The target is an addiction module antidote protein from a Desulfurellaceae bacterium, or possibly one domain of it.

Target sequence: MTYCELEVSDGIMKKVKHNEWLREQLKDPGFSAEYLTAAAEDEEPAVFLQALRKVAEAQGMATVAKRAGIPRESLYRVLSAKGNPRWSTLAPVVRATGLKIEVVRVT

Starting binder, a 65-residue minibinder: DPVFDLSSENRRYFFKFLPKFDEAIKKGKVSKELKEELEELKKRAEGEPIYYIVELFEEIIKDLQ

Here is the predicted structure of the unmutated complex.
Amino acid sequence: MTYCELEVSDGIMKKVKHNEWLREQLKDPGFSAEYLTAAAEDEEPAVFLQALRKVAEAQGMATVAKRAGIPRESLYRVLSAKGNPRWSTLAPVVRATGLKIEVVRVT
Amino acid sequence: DPVFDLSSENRRYFFKFLPKFDEAIKKGKVSKELKEELEELKKRAEGEPIYYIVELFEEIIKDLQ
């Protein structure tokens, strides 16, 4: 294995470690609520959709799709980087992760 | 979870950073703004139990440069 291959492998390992850490954290409802709340504050809508995808992946995409009453393939499409789901689709997905959307006054 | 040992203000900063960082990993690109936010996050998390994760963020961002 060359030096270049070792550096690529090390970089992949760090990302794997991060992804595993995040997946474990997102099993906690308190962490997931904070994570999604912060993502919703971003000006880019894709940030929220990708954060919601990570929450759903941590619980299991098949499980979340079943709870939301949609096919698994539809859940993947809804939560893709190019997704633009209607509220009527997005809200049940959020609820299927065991969370709810709450509107609060900005102070 | 050690993230909850942060003050409310610093915890909010951590959570605002995290989804942006995840997007940067996915796209393989790091903005100047994200690097600046990382440096601020490092200051806010210094001496806290969660700091080892902030160090991992830094290592990954260096690899993306």

The site is mostly helical. It includes the target's aromatic H18, W21, F31 and Y35, along with charged residues such as K14, K15 and E34. The binder meets it with helices 1 and 3 and its N-terminal loop. All structures and effects described here are computed, not measured. Each candidate carries mutations in the binder and is compared with the running best, initially the starting design.

Is predicted binding tighter or looser after P to A at position 19 and Y to P at position 52? P19 rests against the target's Y35 and A39, while Y52 only grazes its W21.

Result: Tighter, and both mutations enter the running best. A19 keeps the contact with A39, and P52 has no lasting partner. Removing a proline may steady helix 1, but neither mutation is tested alone.

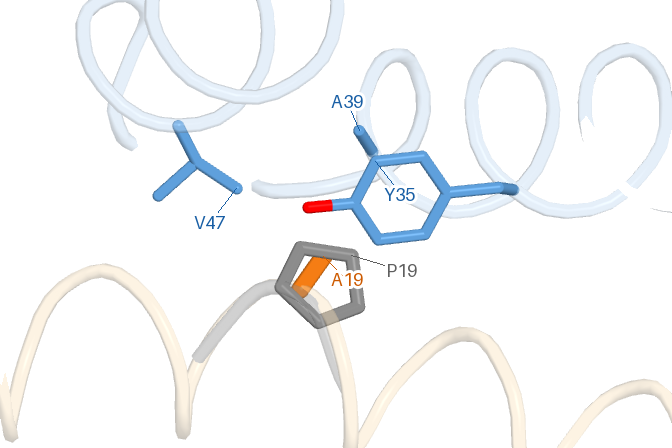
P to A at position 19 beside target Y35, A39 and V47, with the old side chain gray, the new one orange and the target's residues blue. Dashes in these pictures mark polar contacts in a single prediction; the text follows the consensus of the predictions, so the two can differ.

What happens to modelled binding with E to Q at position 59? E59 lies against the target's K14.

Result: It likely stays put, so E59 is retained. Glutamine makes the same contact, suggesting that the negative charge adds little.

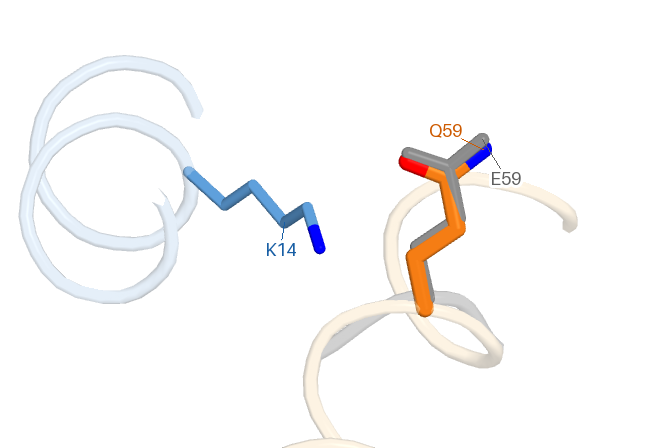
E to Q at position 59, with target K14.

Is F to H at position 15, with E to K at position 59, a predicted upgrade? F15 sits against the target's F31, E34 and Y35, and E59 against its K14.

Result: No, a large downgrade, with no reliable bound arrangement. Histidine may be too polar for the aromatic patch, and K59 may repel target K14; this candidate cannot separate the two.

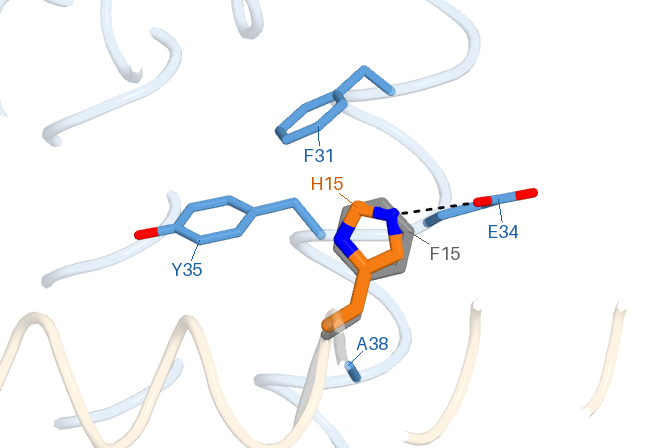
F to H at position 15, with target F31, E34, Y35 and A38.

Is the candidate with I to V at position 60 and L to R at position 64 expected to bind less well than the running best? I60 touches the target's K14, K15 and H18, and L64 brushes its K15.

Result: Yes, less well. V60 reaches only K14, and R64 brings a positive charge near K15. The binder's F14 also loses target W21. Reduced packing and charge repulsion could both contribute.

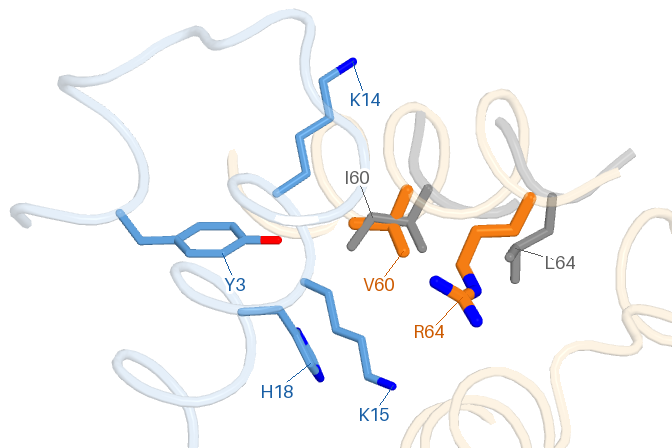
I to V at position 60 and L to R at position 64, with target Y3, K14, K15 and H18.

Is R to K at position 12 a predicted gain-of-affinity mutation? R12 only just reaches the target's E41.

Result: No, computed affinity is about unchanged, and R12 stays. Lysine keeps the charge but finds no stable partner, so the original contact probably matters little.

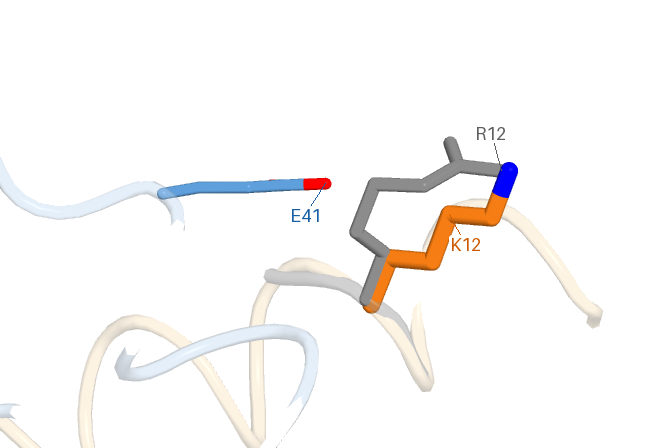
R to K at position 12, with target E41.

Is predicted binding lower or higher after F to V at position 14 and D to E at position 63? F14 leans on the target's W21, and D63 forms a salt bridge with its K14.

Result: Much lower. V14 falls away from the target, and E63 touches G11 in place of the salt bridge. The binder's V3 and L18 also lose target F31. Removing the ring may loosen the hydrophobic center, though both mutations could matter.

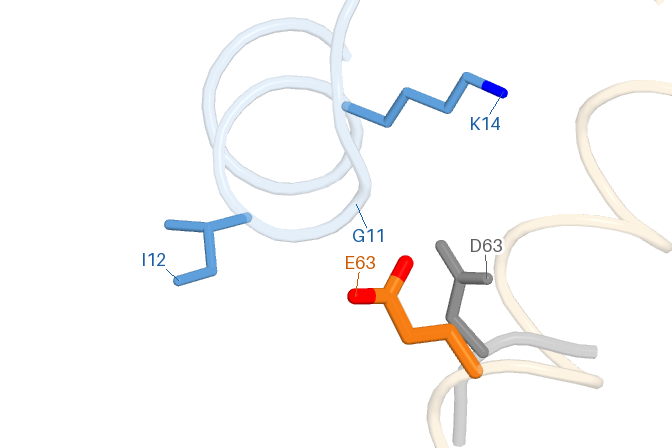
D to E at position 63, with target G11, I12 and K14.

Tighter or looser in the model after F to L at position 57 and D to Y at position 63? F57 contacts the target's H18, and D63 pairs with its K14.

Result: Neither, really, and the running best stands. L57 still meets H18, while Y63 lies against G11 and K15. The salt bridge seems replaceable, unless opposing effects cancel.

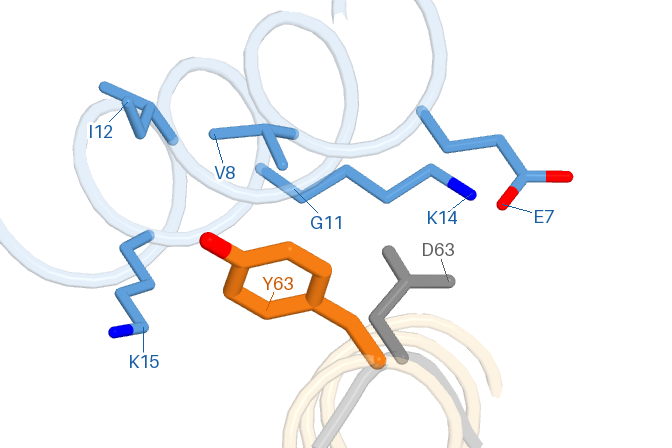
D to Y at position 63, with target E7, V8, G11, I12, K14 and K15.

What happens to computed binding with F to K at position 15? F15 nestles among the target's F31, E34 and Y35.

Result: It likely drops steeply, and no dependable complex emerges. This mutation stands alone, so position 15 clearly matters to the prediction. Even with acidic E34 nearby, the patch appears to need a nonpolar side chain, which fits the histidine result too.

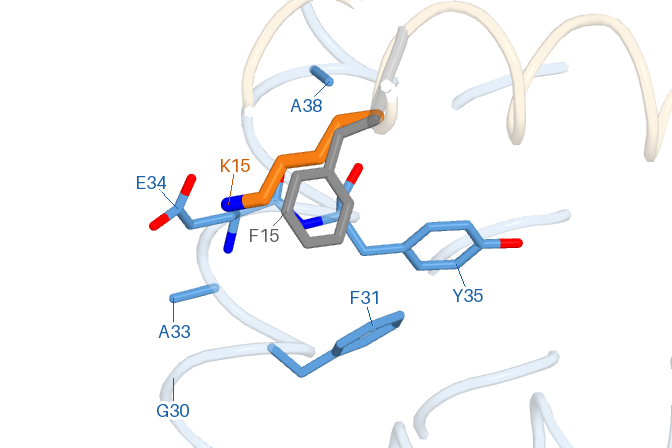
F to K at position 15, laid onto the earlier design's pose, with target G30, F31, A33, E34, Y35 and A38.

Is F to Y at position 21 an upgrade in the prediction? F21 rests on the target's H18.

Result: No, a downgrade. Tyrosine still touches H18, so the contacts do not explain the loss. Its added hydroxyl may be awkward to bury.

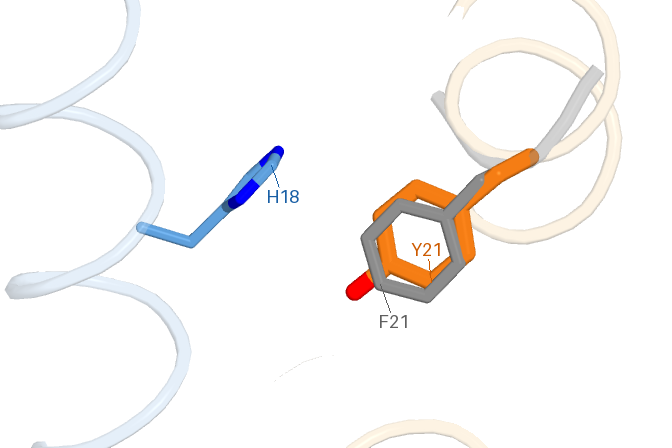
F to Y at position 21, with target H18.

Does the candidate with F to K at position 57 bind less well, as modelled, than the running best? F57 borders the target's H18.

Result: Yes, less well, even though K57 hydrogen-bonds to H18 and touches W21. Since leucine is tolerated in an earlier pair, the likely cost is placing a charge in a nonpolar spot.

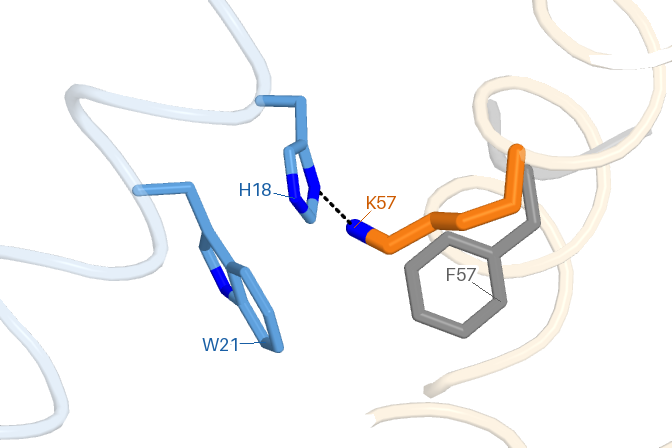
F to K at position 57, with target H18 and W21.

Is I to F at position 50 expected to gain affinity? I50 makes only glancing contact with the target's W21.

Result: No, it greatly reduces predicted affinity. F50 has no consistent target contact, and the binder's V3 loses target F31. These small changes hardly explain the drop; the bulkier ring might disturb the binder's own packing.

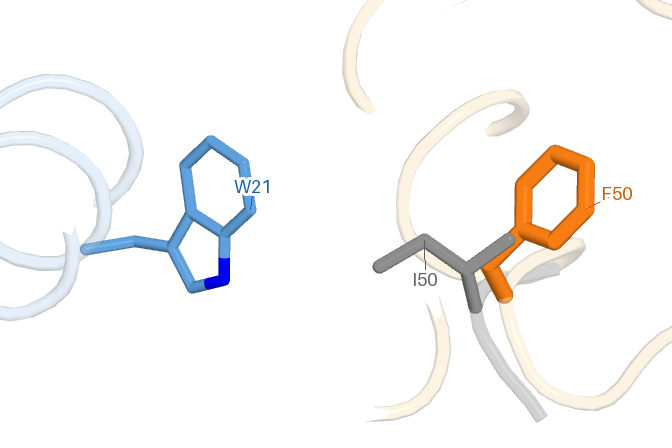
I to F at position 50, with target W21.

Is modelled binding lower or higher after F to G at position 21 and L to Y at position 64? F21 meets the target's H18, and L64 skims its K15.

Result: Far lower. Y64 packs against K15 and hydrogen-bonds to it, but G21 leaves H18, and the binder's D63 loses its salt bridge. Glycine removes packing and tends to destabilize helices, making it a plausible, though unisolated, cause.

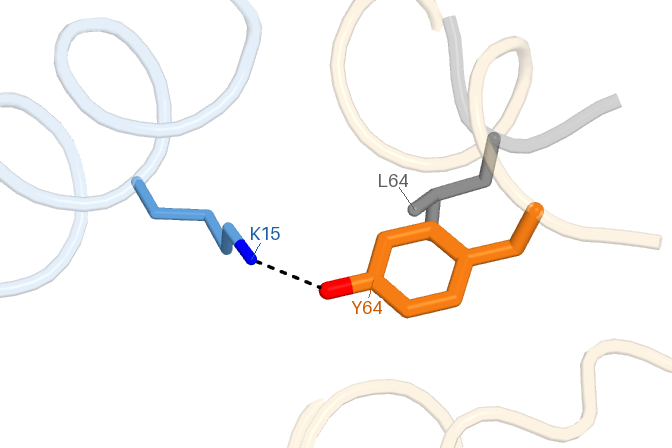
L to Y at position 64, with target K15.

Is binding predicted to be tighter or looser after F to M at position 4 and K to L at position 16? F4 lies on the target's F31, and K16 on its A38.

Result: Looser. L16 keeps A38, but M4 gives up F31 and scarcely reaches E34. Lost ring-to-ring packing may be responsible, as may the loss of a positive charge near target E41.

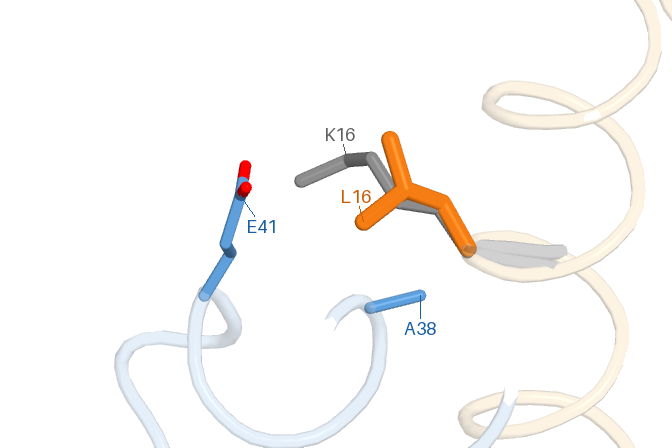
K to L at position 16, with target A38 and E41.

What happens to expected binding with K to H at position 26? In the running best, K26 lies against the target's Q50.

Result: It likely goes up, and H26 joins the running best. Histidine keeps Q50 and hydrogen-bonds to target R53. The binder's D22 also switches a hydrogen bond from target Y35 to Q50. A compact, mostly neutral ring probably suits the neighboring arginine better than a positive lysine does.

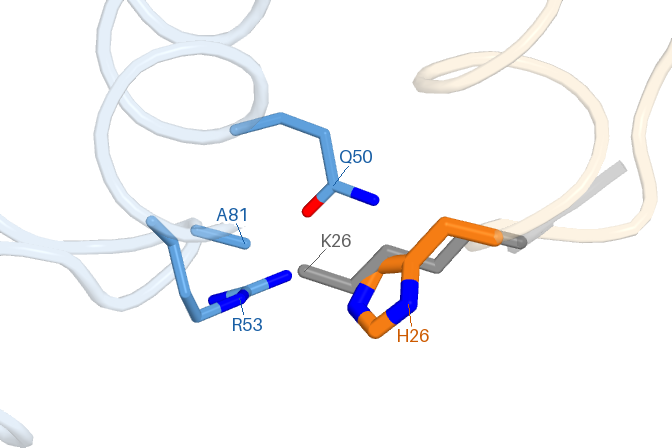
K to H at position 26, with target Q50, R53 and A81.

Is F to S at position 14, with L to A at position 18, a computed upgrade? F14 touches the target's W21, and L18 fits among its W21, F31 and Y35.

Result: No, a severe downgrade, leaving the binder without a trustworthy placement. Shrinking both side chains presumably strips the cover from the target's aromatic patch.

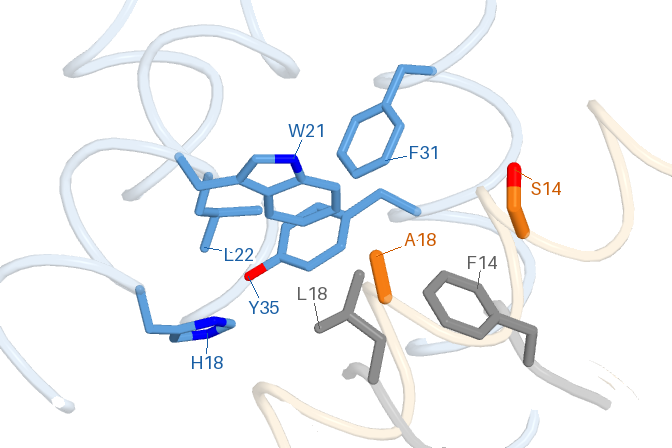
L to A at position 18 and F to S at position 14, with target H18, W21, L22, F31 and Y35.

Is the candidate with D to S at position 1 and E to L at position 23 predicted to bind less well than the running best? D1 sits near the target's like-charged D28, and E23 lies on its A46, V47 and Q50.

Result: No, it is predicted to bind better, and both mutations are carried forward. S1 hydrogen-bonds to target Q25, and L23 keeps the same neighbors. The binder's L18 gains target L22, and its K20 gains D42 and V47. Relief of repulsion and a better nonpolar match could each help.

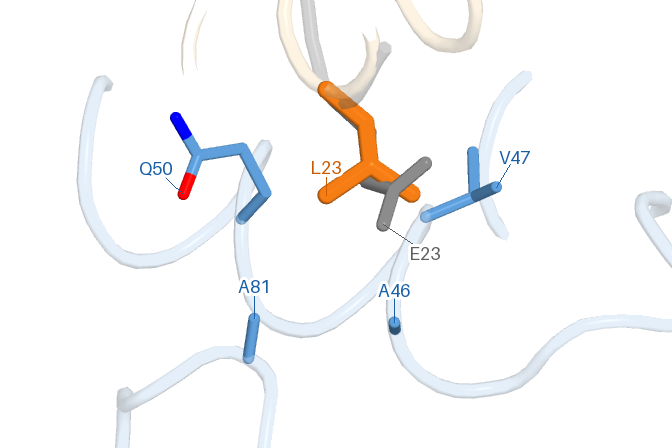
E to L at position 23, with target A46, V47, Q50 and A81.

Do F to A at position 14 and K to R at position 16 bring a modelled gain in affinity? F14 contacts the target's W21, while K16 touches its A38 and now forms a salt bridge with E41.

Result: No, they reduce predicted affinity. A14 loses W21, and R16 keeps A38 without the salt bridge. The binder's F4 and I53 also lose their aromatic partners. Every candidate that shrinks position 14 fares worse, suggesting that the ring matters, although each carries another mutation.

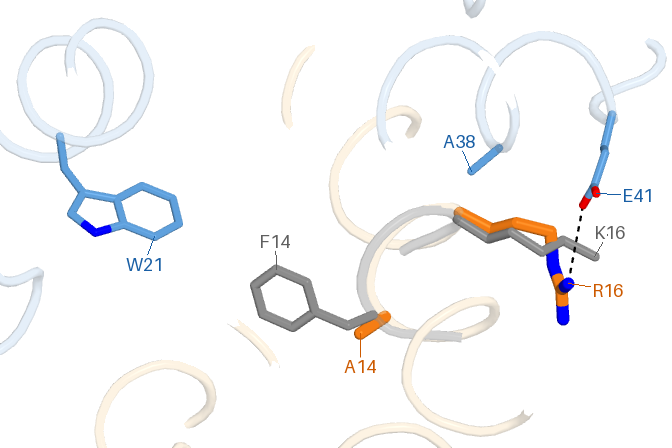
K to R at position 16 and F to A at position 14, with target W21, A38 and E41.

Is computed binding lower or higher after L to K at position 18 and F to I at position 21? L18 is surrounded by the target's W21, L22, F31 and Y35, and F21 adjoins its H18.

Result: Much lower. K18 hydrogen-bonds to H18 and keeps most of its neighbors, but loses F31, while I21 no longer holds the target. Burying a charge and removing a ring probably outweigh the new hydrogen bond.

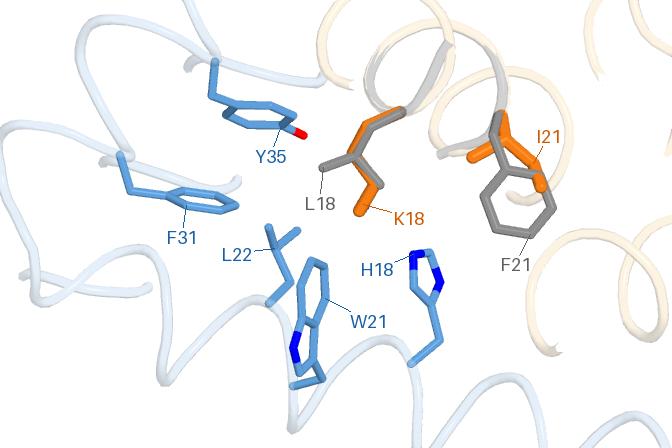
L to K at position 18 and F to I at position 21, with target H18, W21, L22, F31 and Y35.

The best design overall carries S1, A19, L23, H26 and P52. It has a confidently modelled interface and is predicted to bind far better than the start.

Final sequence: SPVFDLSSENRRYFFKFLAKFDLAIHKGKVSKELKEELEELKKRAEGEPIYPIVELFEEIIKDLQ

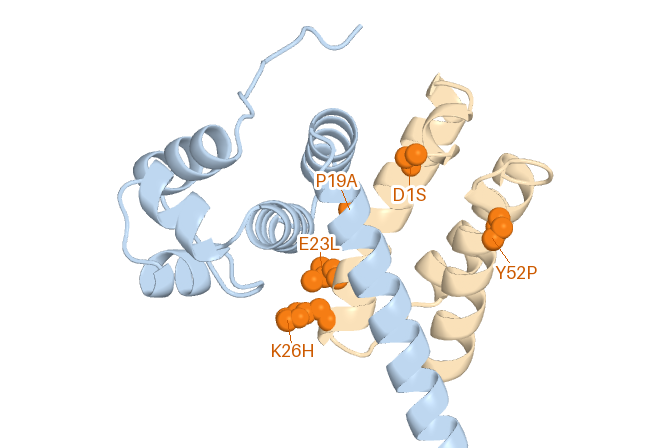
The whole final complex, with the target pale blue, the binder pale orange and side chains that differ from the start as orange spheres.

For this target, the predictions favor a binder that covers W21, F31 and Y35 with large nonpolar side chains. The clearest case is the binder's F15, with paired mutations also supporting F4, F14 and L18. Around target H18, they favor phenylalanine at position 21, phenylalanine or leucine at 57, and probably isoleucine at 60. Isoleucine is preferred to phenylalanine at 50, despite its slight contact.

Toward the edges, the predictions favor histidine at binder position 26, near target Q50. They also favor alanine at 19 with proline at 52, and serine at 1 with leucine at 23, each supported only as a pair. Positions 12, 59 and 63 tolerate some change. They disfavor shrinking the central side chains, putting lysine against the aromatic patch and, less certainly, placing like charges side by side. A new hydrogen bond does not appear to repay the loss of nonpolar packing.